Side-chain edits in a nanobody directed at a bacterial DNA helicase

The target was a bacterial DNA helicase, or possibly one domain of it: MSHYLISIEPEFLPQYDELPKDIKKKFKKQITLLKENPKHPSLKIHRLEGSDYWEFYVDDFYRCVFKQEGTIYKLYFVGTHKIIDRFR

The starting nanobody, numbered sequentially rather than by an antibody scheme, was: QVQLVESGGGLVQAGGSLRLSCTASGRTSSIHVVAWFRQAPGKEREFLATVDWSDGSTYYMDSVKGRFTISRDKGKNTVYLQMDSLKPEDTAVYYCTALDKRTDILNYWGQGTQVTVSS

Predicted starting complex, target first:
């Protein structure tokens, strides 16, 4: 059984809880894509320059920062790209 | 909604063994996957292994494969991590976490249990 799972770091939940409802819906769709087809073009997965972190797009304005460890995608932060710069 | 408690940690000499337990309570019927992570001082949590609650299938990271064995006992709502051939590098707080079947992105975490491996 292919088991791509999502792990949530403690810092993630407060940021997720503050997201608008429509962004939460988009995030859930993108998580499904990440687990099933990480190469899907809408994810636009990129390594954050100068770091070991990666990001995927929730939409044009919102991003999610993550790392992959084996079959686990560890989610660290979700928010606008302006806030994402804190992970550099 | 689900609560996890780790136990079985302690001090052990290199080459020794420990068995960790992770006992679940609350809405345990919704548990889907249980995983072990560890966190050494000054480091991020490191994923180690998973067990699927329904069929018992497992996955191990290379760093522990062959030395650690994850298993579950559904009757006791408990997952075990058998750790053999322990090394000082295995010194960390060990955490179990569970994925709720209905909430693919939520993790329940225990308080952790300290494992210290002396040389």
């Amino acid at each position: 059984m292919s088991h791509y799972l999502i792990s949530i770091e403690p810092e993630f939940l407060p940021q997720y809880d503050e997201l608008p409802k429509d962004i939460k819906k988009k995030f859930k769709k993108q998580i499904t894509l990440l687990k099933e087809n990480p190469k899907h073009p809408s994810l636009k997965i990129h390594r954050l320059e100068g770091s070991d972190y990666w990001e995927f797009y929730v939409d044009d304005f919102y991003r999610c920062v993550f790392k992959q460890e084996g079959t686990i995608y560890k989610l660290y932060f979700v928010g606008t790209h302006k806030i994402i710069d804190r992970f550099r | 909604q689900v609560q996890l408690v780790e136990s079985g940690g302690g001090l052990v000499q290199a080459g020794g063994s420990l068995r960790l337990s992770c006992t679940a309570s609350g809405r345990t019927s919704s548990i889907h996957v249980v995983a072990w992570f560890r966190q050494a001082p000054g480091k991020e949590r490191e994923f180690l292994a998973t067990v699927d609650w329904s069929d018992g299938s497992t996955y191990y990271m290379d760093s522990v494969k062959g030395r650690f064995t994850i298993s579950r006992d559904k009757g006791k709502n408990t997952v075990y991590l058998q750790m053999d051939s322990l090394k000082p590098e295995d010194t960390a707080v060990y955490y179990c976490t569970a994925l709720d079947k209905r909430t693919d992105i939520l993790n329940y975490w225990g308080q952790g249990t300290q494992v210290t491996v002396s040389s």

All structures and binding outcomes described here were predicted by computer, and none was measured.

The first trial combined Asp55Tyr, Leu99Tyr and Ile105Pro, and the variant was predicted to be a poorer binder than the starting design, which remained the baseline. In the binder's CDR3, Leu99 had rested against target Leu5, and Ile105 against target Ile6, Ile8 and Ile31; Asp55 in CDR2 had no lasting contact. The variant could not be placed reliably. Proline may have distorted CDR3 and reduced its hydrophobic contact, although the three edits were not separated.

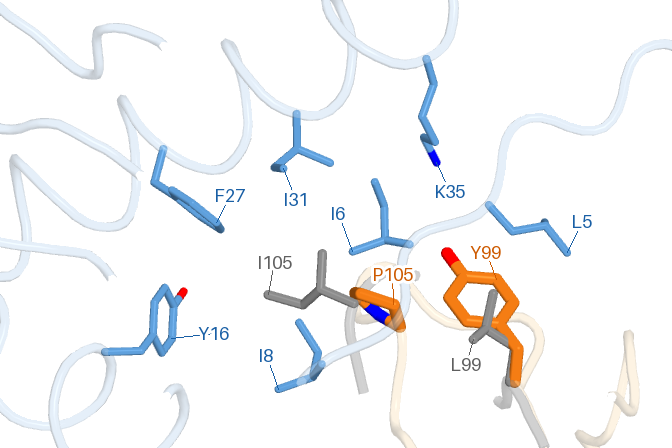
Ile105Pro and Leu99Tyr are overlaid on the baseline pose near target Leu5, Ile6, Ile8 and Ile31, with old side chains gray, new ones orange and target residues blue. Throughout, dashed lines are the polar contacts of just the one model drawn; the text follows the consensus of the predictions, so the two can differ.

With His32Asn, Asp55Thr and Asn107Thr, the second trial gave a stronger predicted hit, which became the baseline. Binder positions 32, in CDR1, and 55 had no persistent contact before or after. In CDR3, Asn107 had touched target Ser7 and hydrogen-bonded to the Ile6 backbone, whereas Thr107 did neither. Binder Asp104 gained packing against target Lys35, but the contacts offered no clear explanation for the improvement.

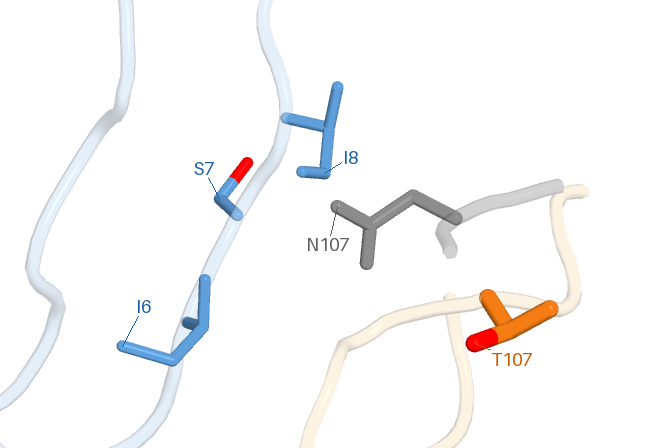
Asn107Thr is shown beside target Ile6, Ser7 and Ile8.

The third trial's variant, with Asp104Lys, Ile105Val and Leu106Ile, performed far worse than the baseline in prediction and had no dependable pose. Binder Asp104 and Leu106 had both formed backbone hydrogen bonds with Ile6 in a target strand, and Asp104 a salt bridge with Lys35 on a target helix. Lysine would oppose that charge, while valine would offer target Ile6 and Ile8 less surface than isoleucine had.

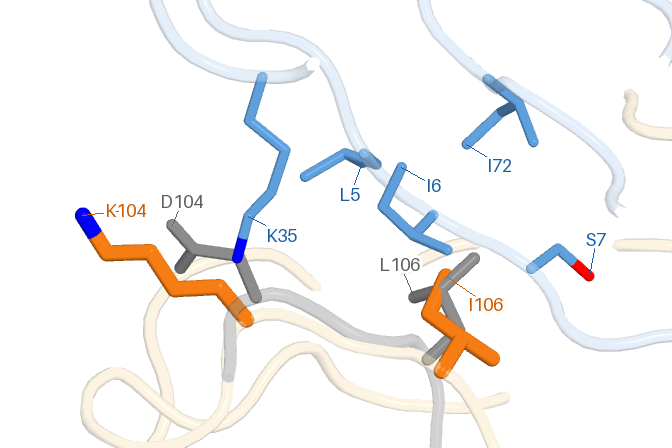
Leu106Ile and Asp104Lys are shown with target Leu5, Ile6, Ser7 and Lys35.

Ile105Phe, in the fourth trial, probably made little difference to predicted binding and was not kept. The ring lay against target Ile6 and Ile8, just as isoleucine had, suggesting that this hydrophobic patch had room for a larger side chain.

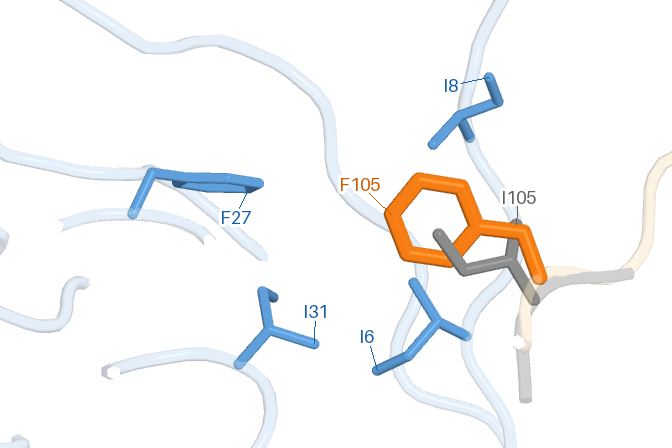
Ile105Phe is shown among target Ile6, Ile8, Phe27 and Ile31.

In the fifth trial, Tyr59Val with Leu106Met was predicted to strongly disfavor complex formation. Tyr59, in the binder's CDR2, had covered the target loop at Gly70 and Thr71, and binder Leu106 had paired with the target Ile6 backbone. No trustworthy pose emerged. Valine may have been too short to reach the loop, or flexible methionine may have loosened the pairing.

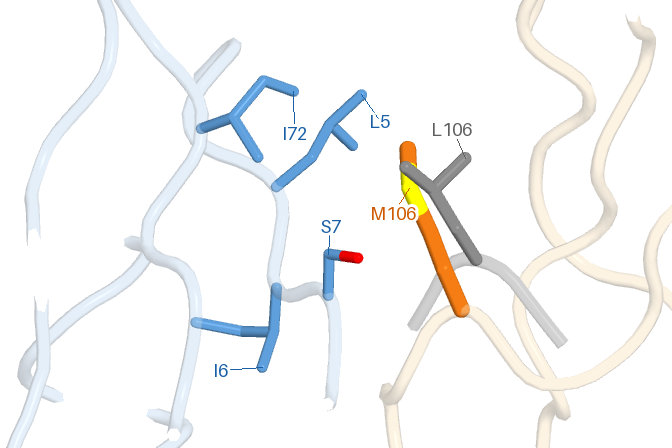
Leu106Met is shown with target Leu5, Ile6, Ser7 and Ile72.

The sixth trial's variant, Asp104Phe, was modelled as a compromised binder and could not be positioned with confidence. Phenylalanine could in principle retain the backbone bond to target Ile6, but not the salt bridge to target Lys35. A bulky, wholly nonpolar side chain seemed poorly suited to this spot beside a charged residue.

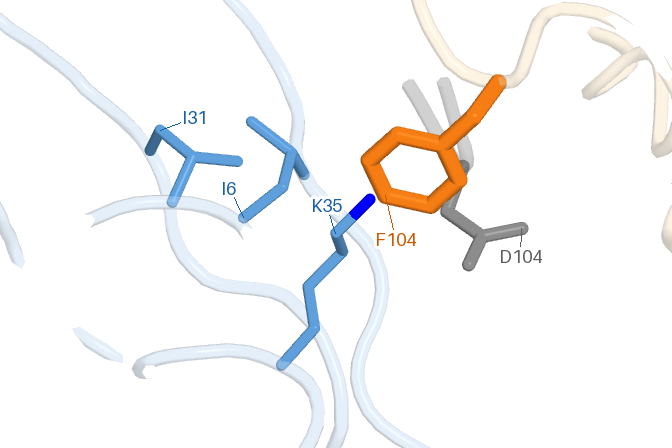
Asp104Phe is overlaid on the baseline pose near target Ile6, Ile31 and Lys35.

Asp52Leu with Leu99Ala, in the seventh trial, yielded a stronger predicted hit and became the baseline. Position 52 in the binder's CDR2 had no regular target contact in either form, and Ala99 gave up leucine's contact with target Leu5. Binder Asp104 lost its salt bridge to target Lys35, while framework Arg45 gained one to target Glu11 and contact with Glu9. The smaller alanine may have let CDR3 settle differently, though removing the charge at 52 could equally have mattered.

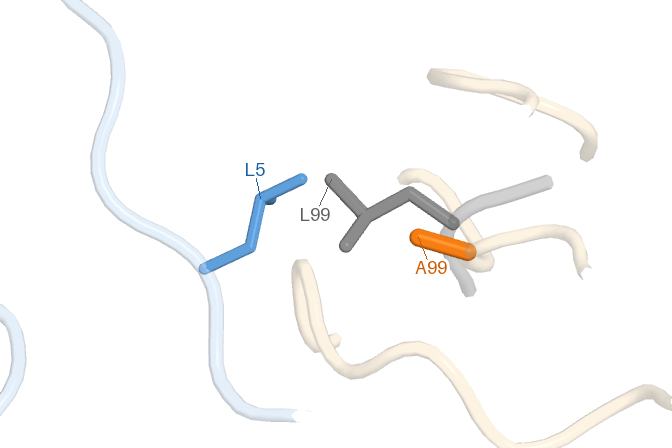
Leu99Ala is shown beside target Leu5.

The eighth trial's variant, with Thr50Ile and Thr103Val, was predicted to perform worse than the baseline. In the binder's CDR2, Thr50 had only grazed target Leu5 and Ile72, whereas Ile50 sat firmly against Leu5. In CDR3, Val103 preserved threonine's backbone hydrogen bond to target Lys35. Binder Arg45 lost its packing against target Glu9, but the contacts did not clearly account for the decline.

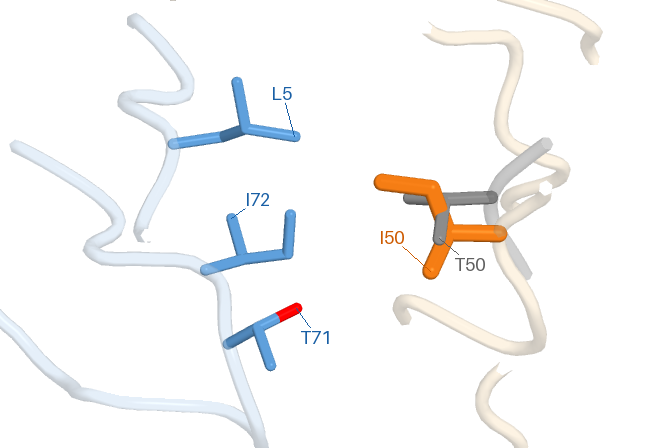
Thr50Ile is shown with target Leu5, Thr71 and Ile72.

Asp104Lys with Leu106Lys, in the ninth trial, probably impaired binding severely, according to the prediction. In this baseline, binder Asp104 hydrogen-bonded to target His3 and touched Leu5, while binder Leu106 lay against target Leu5 and Ser7 and made backbone bonds with Ile6 and Ile8. The variant had no reliable pose, plausibly because it brought two positive charges to a largely hydrophobic strand near target Lys35.

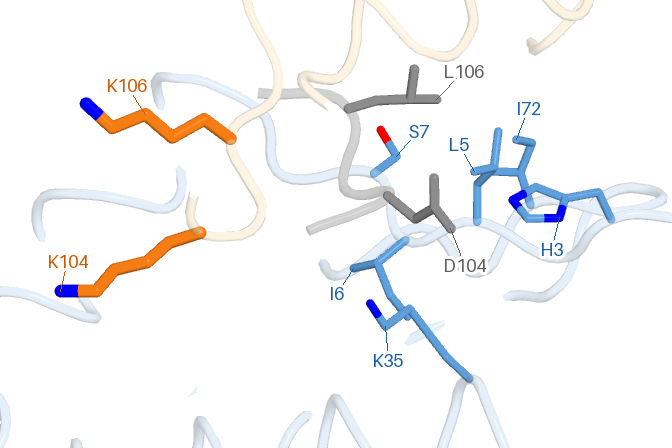
Asp104Lys and Leu106Lys are overlaid on the baseline pose near target His3, Leu5, Ile6 and Lys35.

The tenth trial restored two starting residues through Ala99Leu and Thr107Asn, which was predicted to disfavor complex formation. Leu99 only brushed target Leu5, and Asn107 lacked the contact that Thr107 had by then made with target Ile8. Binder Asp104 regained its salt bridge to target Lys35, but Thr103 lost its backbone bond there, and binder Arg45 left target Glu9 and Glu11. At least one of the two smaller residues therefore appeared useful.

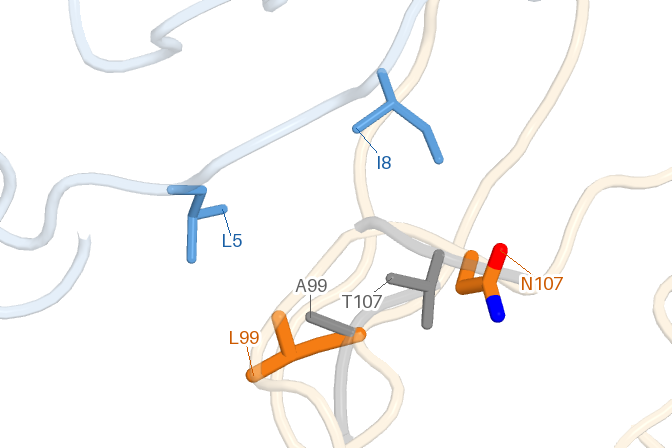
Thr107Asn and Ala99Leu are shown with target Leu5 and Ile8.

Carrying Thr103Leu, Asp104His and Ile105Pro, the eleventh trial's variant was modelled as a badly compromised binder, with no credible pose. The three original residues had together engaged target Lys35, His3, Leu5, Ile6 and Ile8. As in the first trial, proline was a plausible cause, since it restricts the backbone, here in the middle of a segment lying along a target strand.

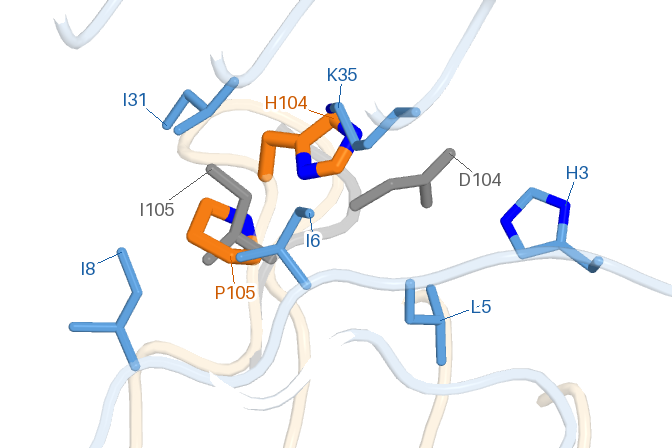
Asp104His and Ile105Pro are overlaid on the baseline pose near target His3, Ile6, Ile8 and Lys35.

The binder with Asp104Asn, in the twelfth trial, was a predicted hit comparable to the baseline and was not adopted. Asparagine kept the contact with target Leu5 and exchanged the hydrogen bond to His3 for a backbone bond with Ile6. In the framework, Arg45 lost target Glu9 and Glu11, while Phe37 met target Ile72 and Glu44 paired with target Lys74. A negative charge at 104 thus seemed dispensable.

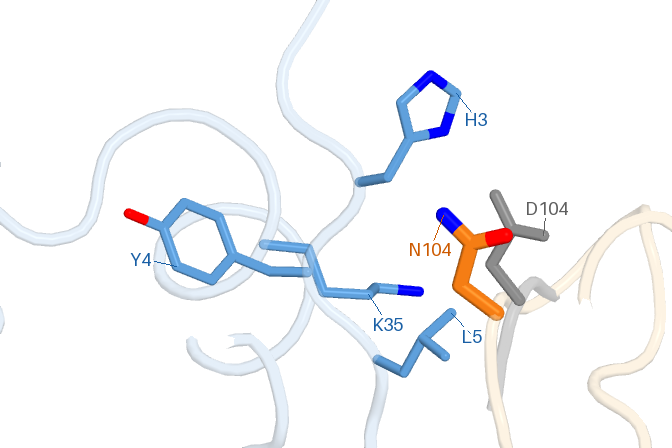
Asp104Asn is shown with target His3, Tyr4, Leu5 and Lys35.

The thirteenth trial's variant, with Asn32His, Ala99Leu and Thr107Asn, was predicted to perform far worse than the baseline. Leu99 pressed against target Leu5, Asn107 again missed target Ile8, and His32 lost asparagine's slight contact with target His3. Only position 32 distinguished this variant from the tenth, so the steeper decline suggested that the smaller asparagine suited that position better.

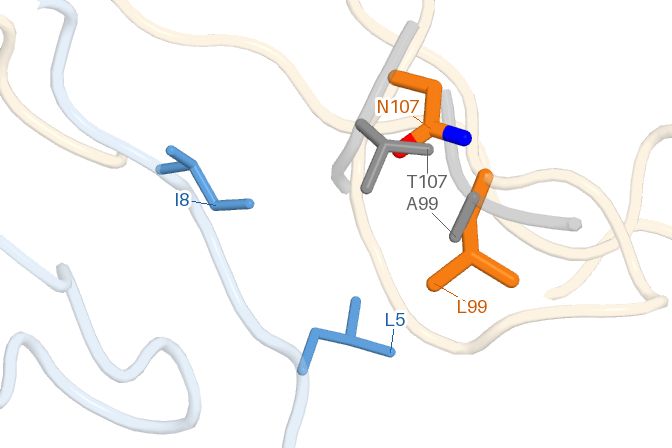
Ala99Leu and Thr107Asn are shown beside target Leu5 and Ile8.

In the fourteenth trial, Ile105Met with Leu106Ser probably weakened predicted binding greatly, and the pose was left undetermined. The original pair had covered the target strand from Leu5 to Ile8. Methionine remained hydrophobic, but small, polar serine could hardly have replaced leucine against target Leu5, making it the likelier, though unproven, cause.

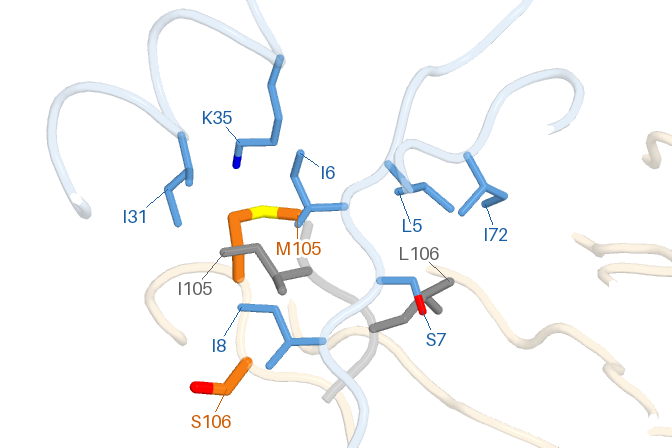
Ile105Met and Leu106Ser are overlaid on the baseline pose near target Leu5, Ile6, Ser7 and Ile8.

Asp104His alone, in the fifteenth trial, was expected to leave complex formation essentially unaffected and was not kept. Histidine traded aspartate's contacts with target His3 and Leu5 for packing against Lys35 and a backbone bond with Ile6. A polar ring was thus tolerated where phenylalanine had fared worse in an earlier baseline, and histidine alone could not explain the eleventh trial.

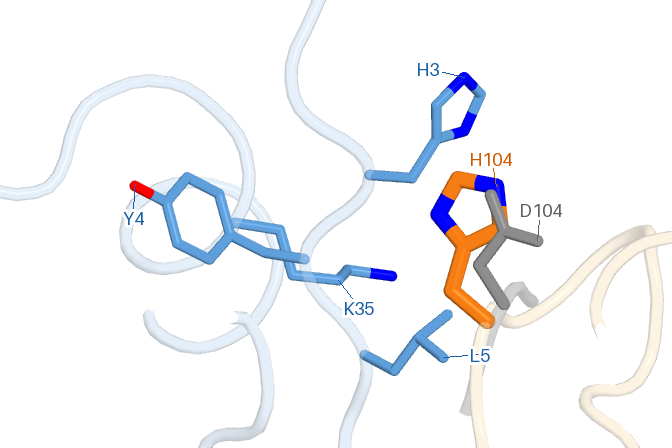
Asp104His is shown with target His3, Tyr4, Leu5 and Lys35.

The sixteenth trial's variant, with Val33Phe, Thr50Met and Leu106Gln, was predicted to be a much poorer binder and could not be placed reliably. All three binder positions, including Val33 in CDR1, had bordered target Leu5. Two larger side chains may have crowded that leucine, while glutamine would have set a polar amide against it.

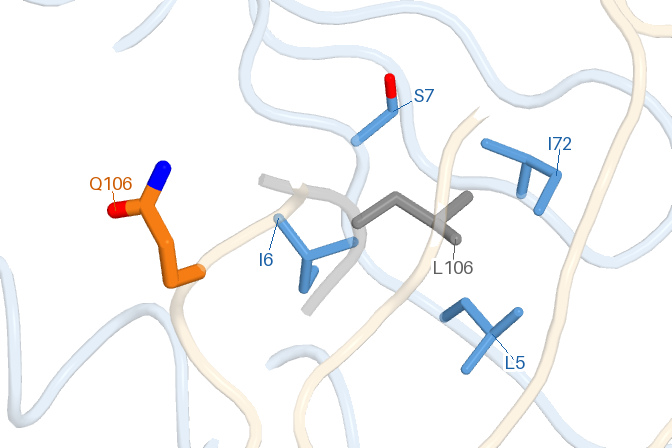
Leu106Gln is overlaid on the baseline pose near target Leu5, Ile6, Ser7 and Ile72.

Thr103Glu with Leu106Trp, in the seventeenth trial, gave a far weaker predicted hit with no dependable pose. Binder Thr103 had bonded to target Lys35 through the backbone, and any attraction between glutamate and that lysine was insufficient. Tryptophan may have been too bulky for leucine's place against target Leu5 and Ser7.

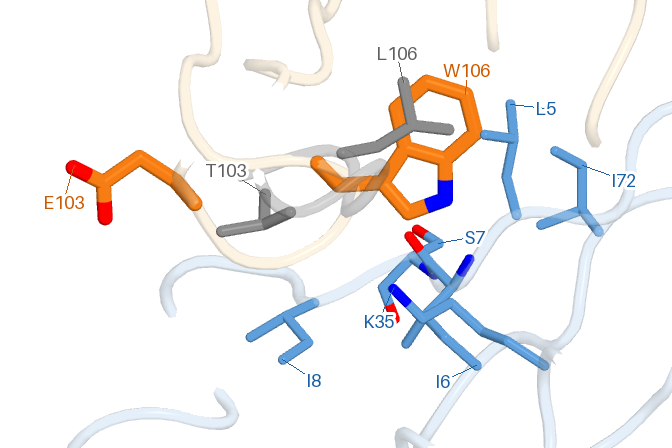
Leu106Trp and Thr103Glu are overlaid on the baseline pose near target Leu5, Ser7, Lys35 and Ile72.

The eighteenth trial's variant, with Tyr59Leu, Ile105Thr and Leu106Ser, performed far worse than the baseline in prediction, and its pose was uncertain. It removed the binder's ring over target Gly70 and Thr71 and put small hydroxyl side chains where isoleucine and leucine had met the target strand. Lost nonpolar surface at either site could have been responsible.

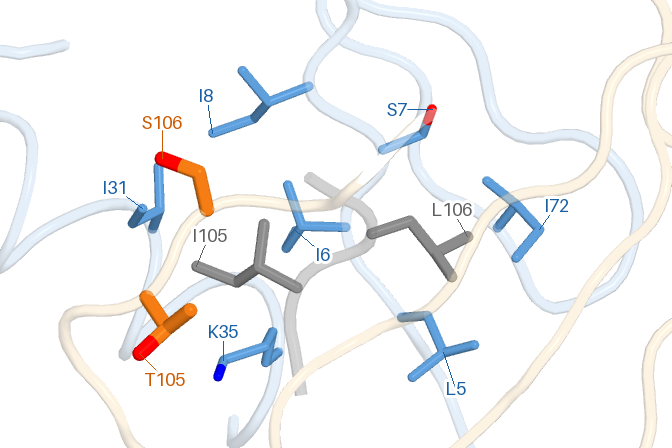
Leu106Ser and Ile105Thr are overlaid on the baseline pose near target Leu5, Ile6, Ile8 and Ile31.

Ile105Phe, tried again in the nineteenth trial, probably improved predicted binding and became the baseline. The ring kept isoleucine's contacts with target Ile6 and Ile8 and also reached Ile31 on the helix. Framework Phe37 gained target Ile72 and Glu44 gained target Lys74, but both shifts had also accompanied neutral edits, so the longer reach of the ring was the likelier explanation. Because this edit had been neutral before Asp52Leu and Leu99Ala, its benefit appeared to depend on one or both.

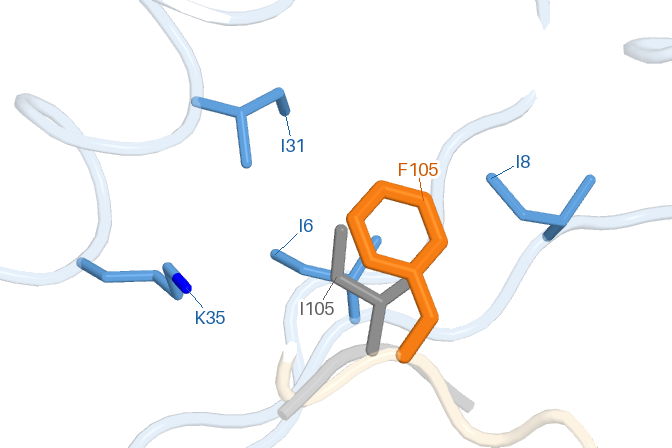
Ile105Phe is shown among target Ile6, Ile8, Ile31 and Lys35.

This last design was the best overall, carrying His32Asn, Asp52Leu, Asp55Thr, Leu99Ala, Ile105Phe and Asn107Thr. It was predicted to bind far better than the starting nanobody, although its modelled interface was only moderately certain.

Its sequence was: QVQLVESGGGLVQAGGSLRLSCTASGRTSSINVVAWFRQAPGKEREFLATVLWSTGSTYYMDSVKGRFTISRDKGKNTVYLQMDSLKPEDTAVYYCTAADKRTDFLTYWGQGTQVTVSS

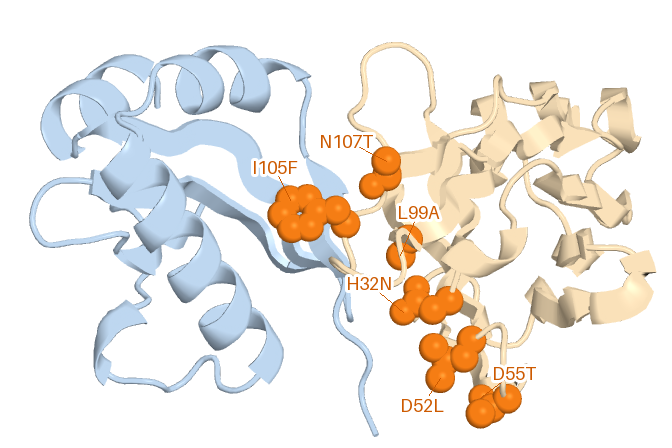
The final complex is shown with the target pale blue, the binder pale orange and the side chains that differ from the start as orange spheres.

Taken together, the predictions favored a CDR3 laid along the target strand from Leu5 to Ile8, with binder positions 104 and 106 making backbone bonds to Ile6. Position 105 called for a large hydrophobic side chain, in the end phenylalanine, spanning target Ile6, Ile8 and Ile31. Position 106 favored leucine, against target Leu5, Ser7 and Ile72: every variant that replaced it fared far worse, although each carried other edits. Position 104, between target His3 and Lys35, accepted aspartate, asparagine or histidine. Asparagine was favored at 32, where it finally hydrogen-bonded to target His3, and the small residues Ala99 and Thr107 were preferred as a pair.

The rest of the interface rested largely on the binder's framework, which was never edited: Glu44 paired with target Lys67 and Lys74, Arg45 made a backbone bond to Lys74, and Phe37, Phe47 and Met61 covered target Ile72 and Glu69. Beside them, binder Tyr59 lay over target Gly70 and Thr71. The predictions argued against phenylalanine at 104 and, less directly because the edits came in combination, against lysine at 104, proline or a small side chain at 105, loss of the ring at 59, and added bulk around target Leu5.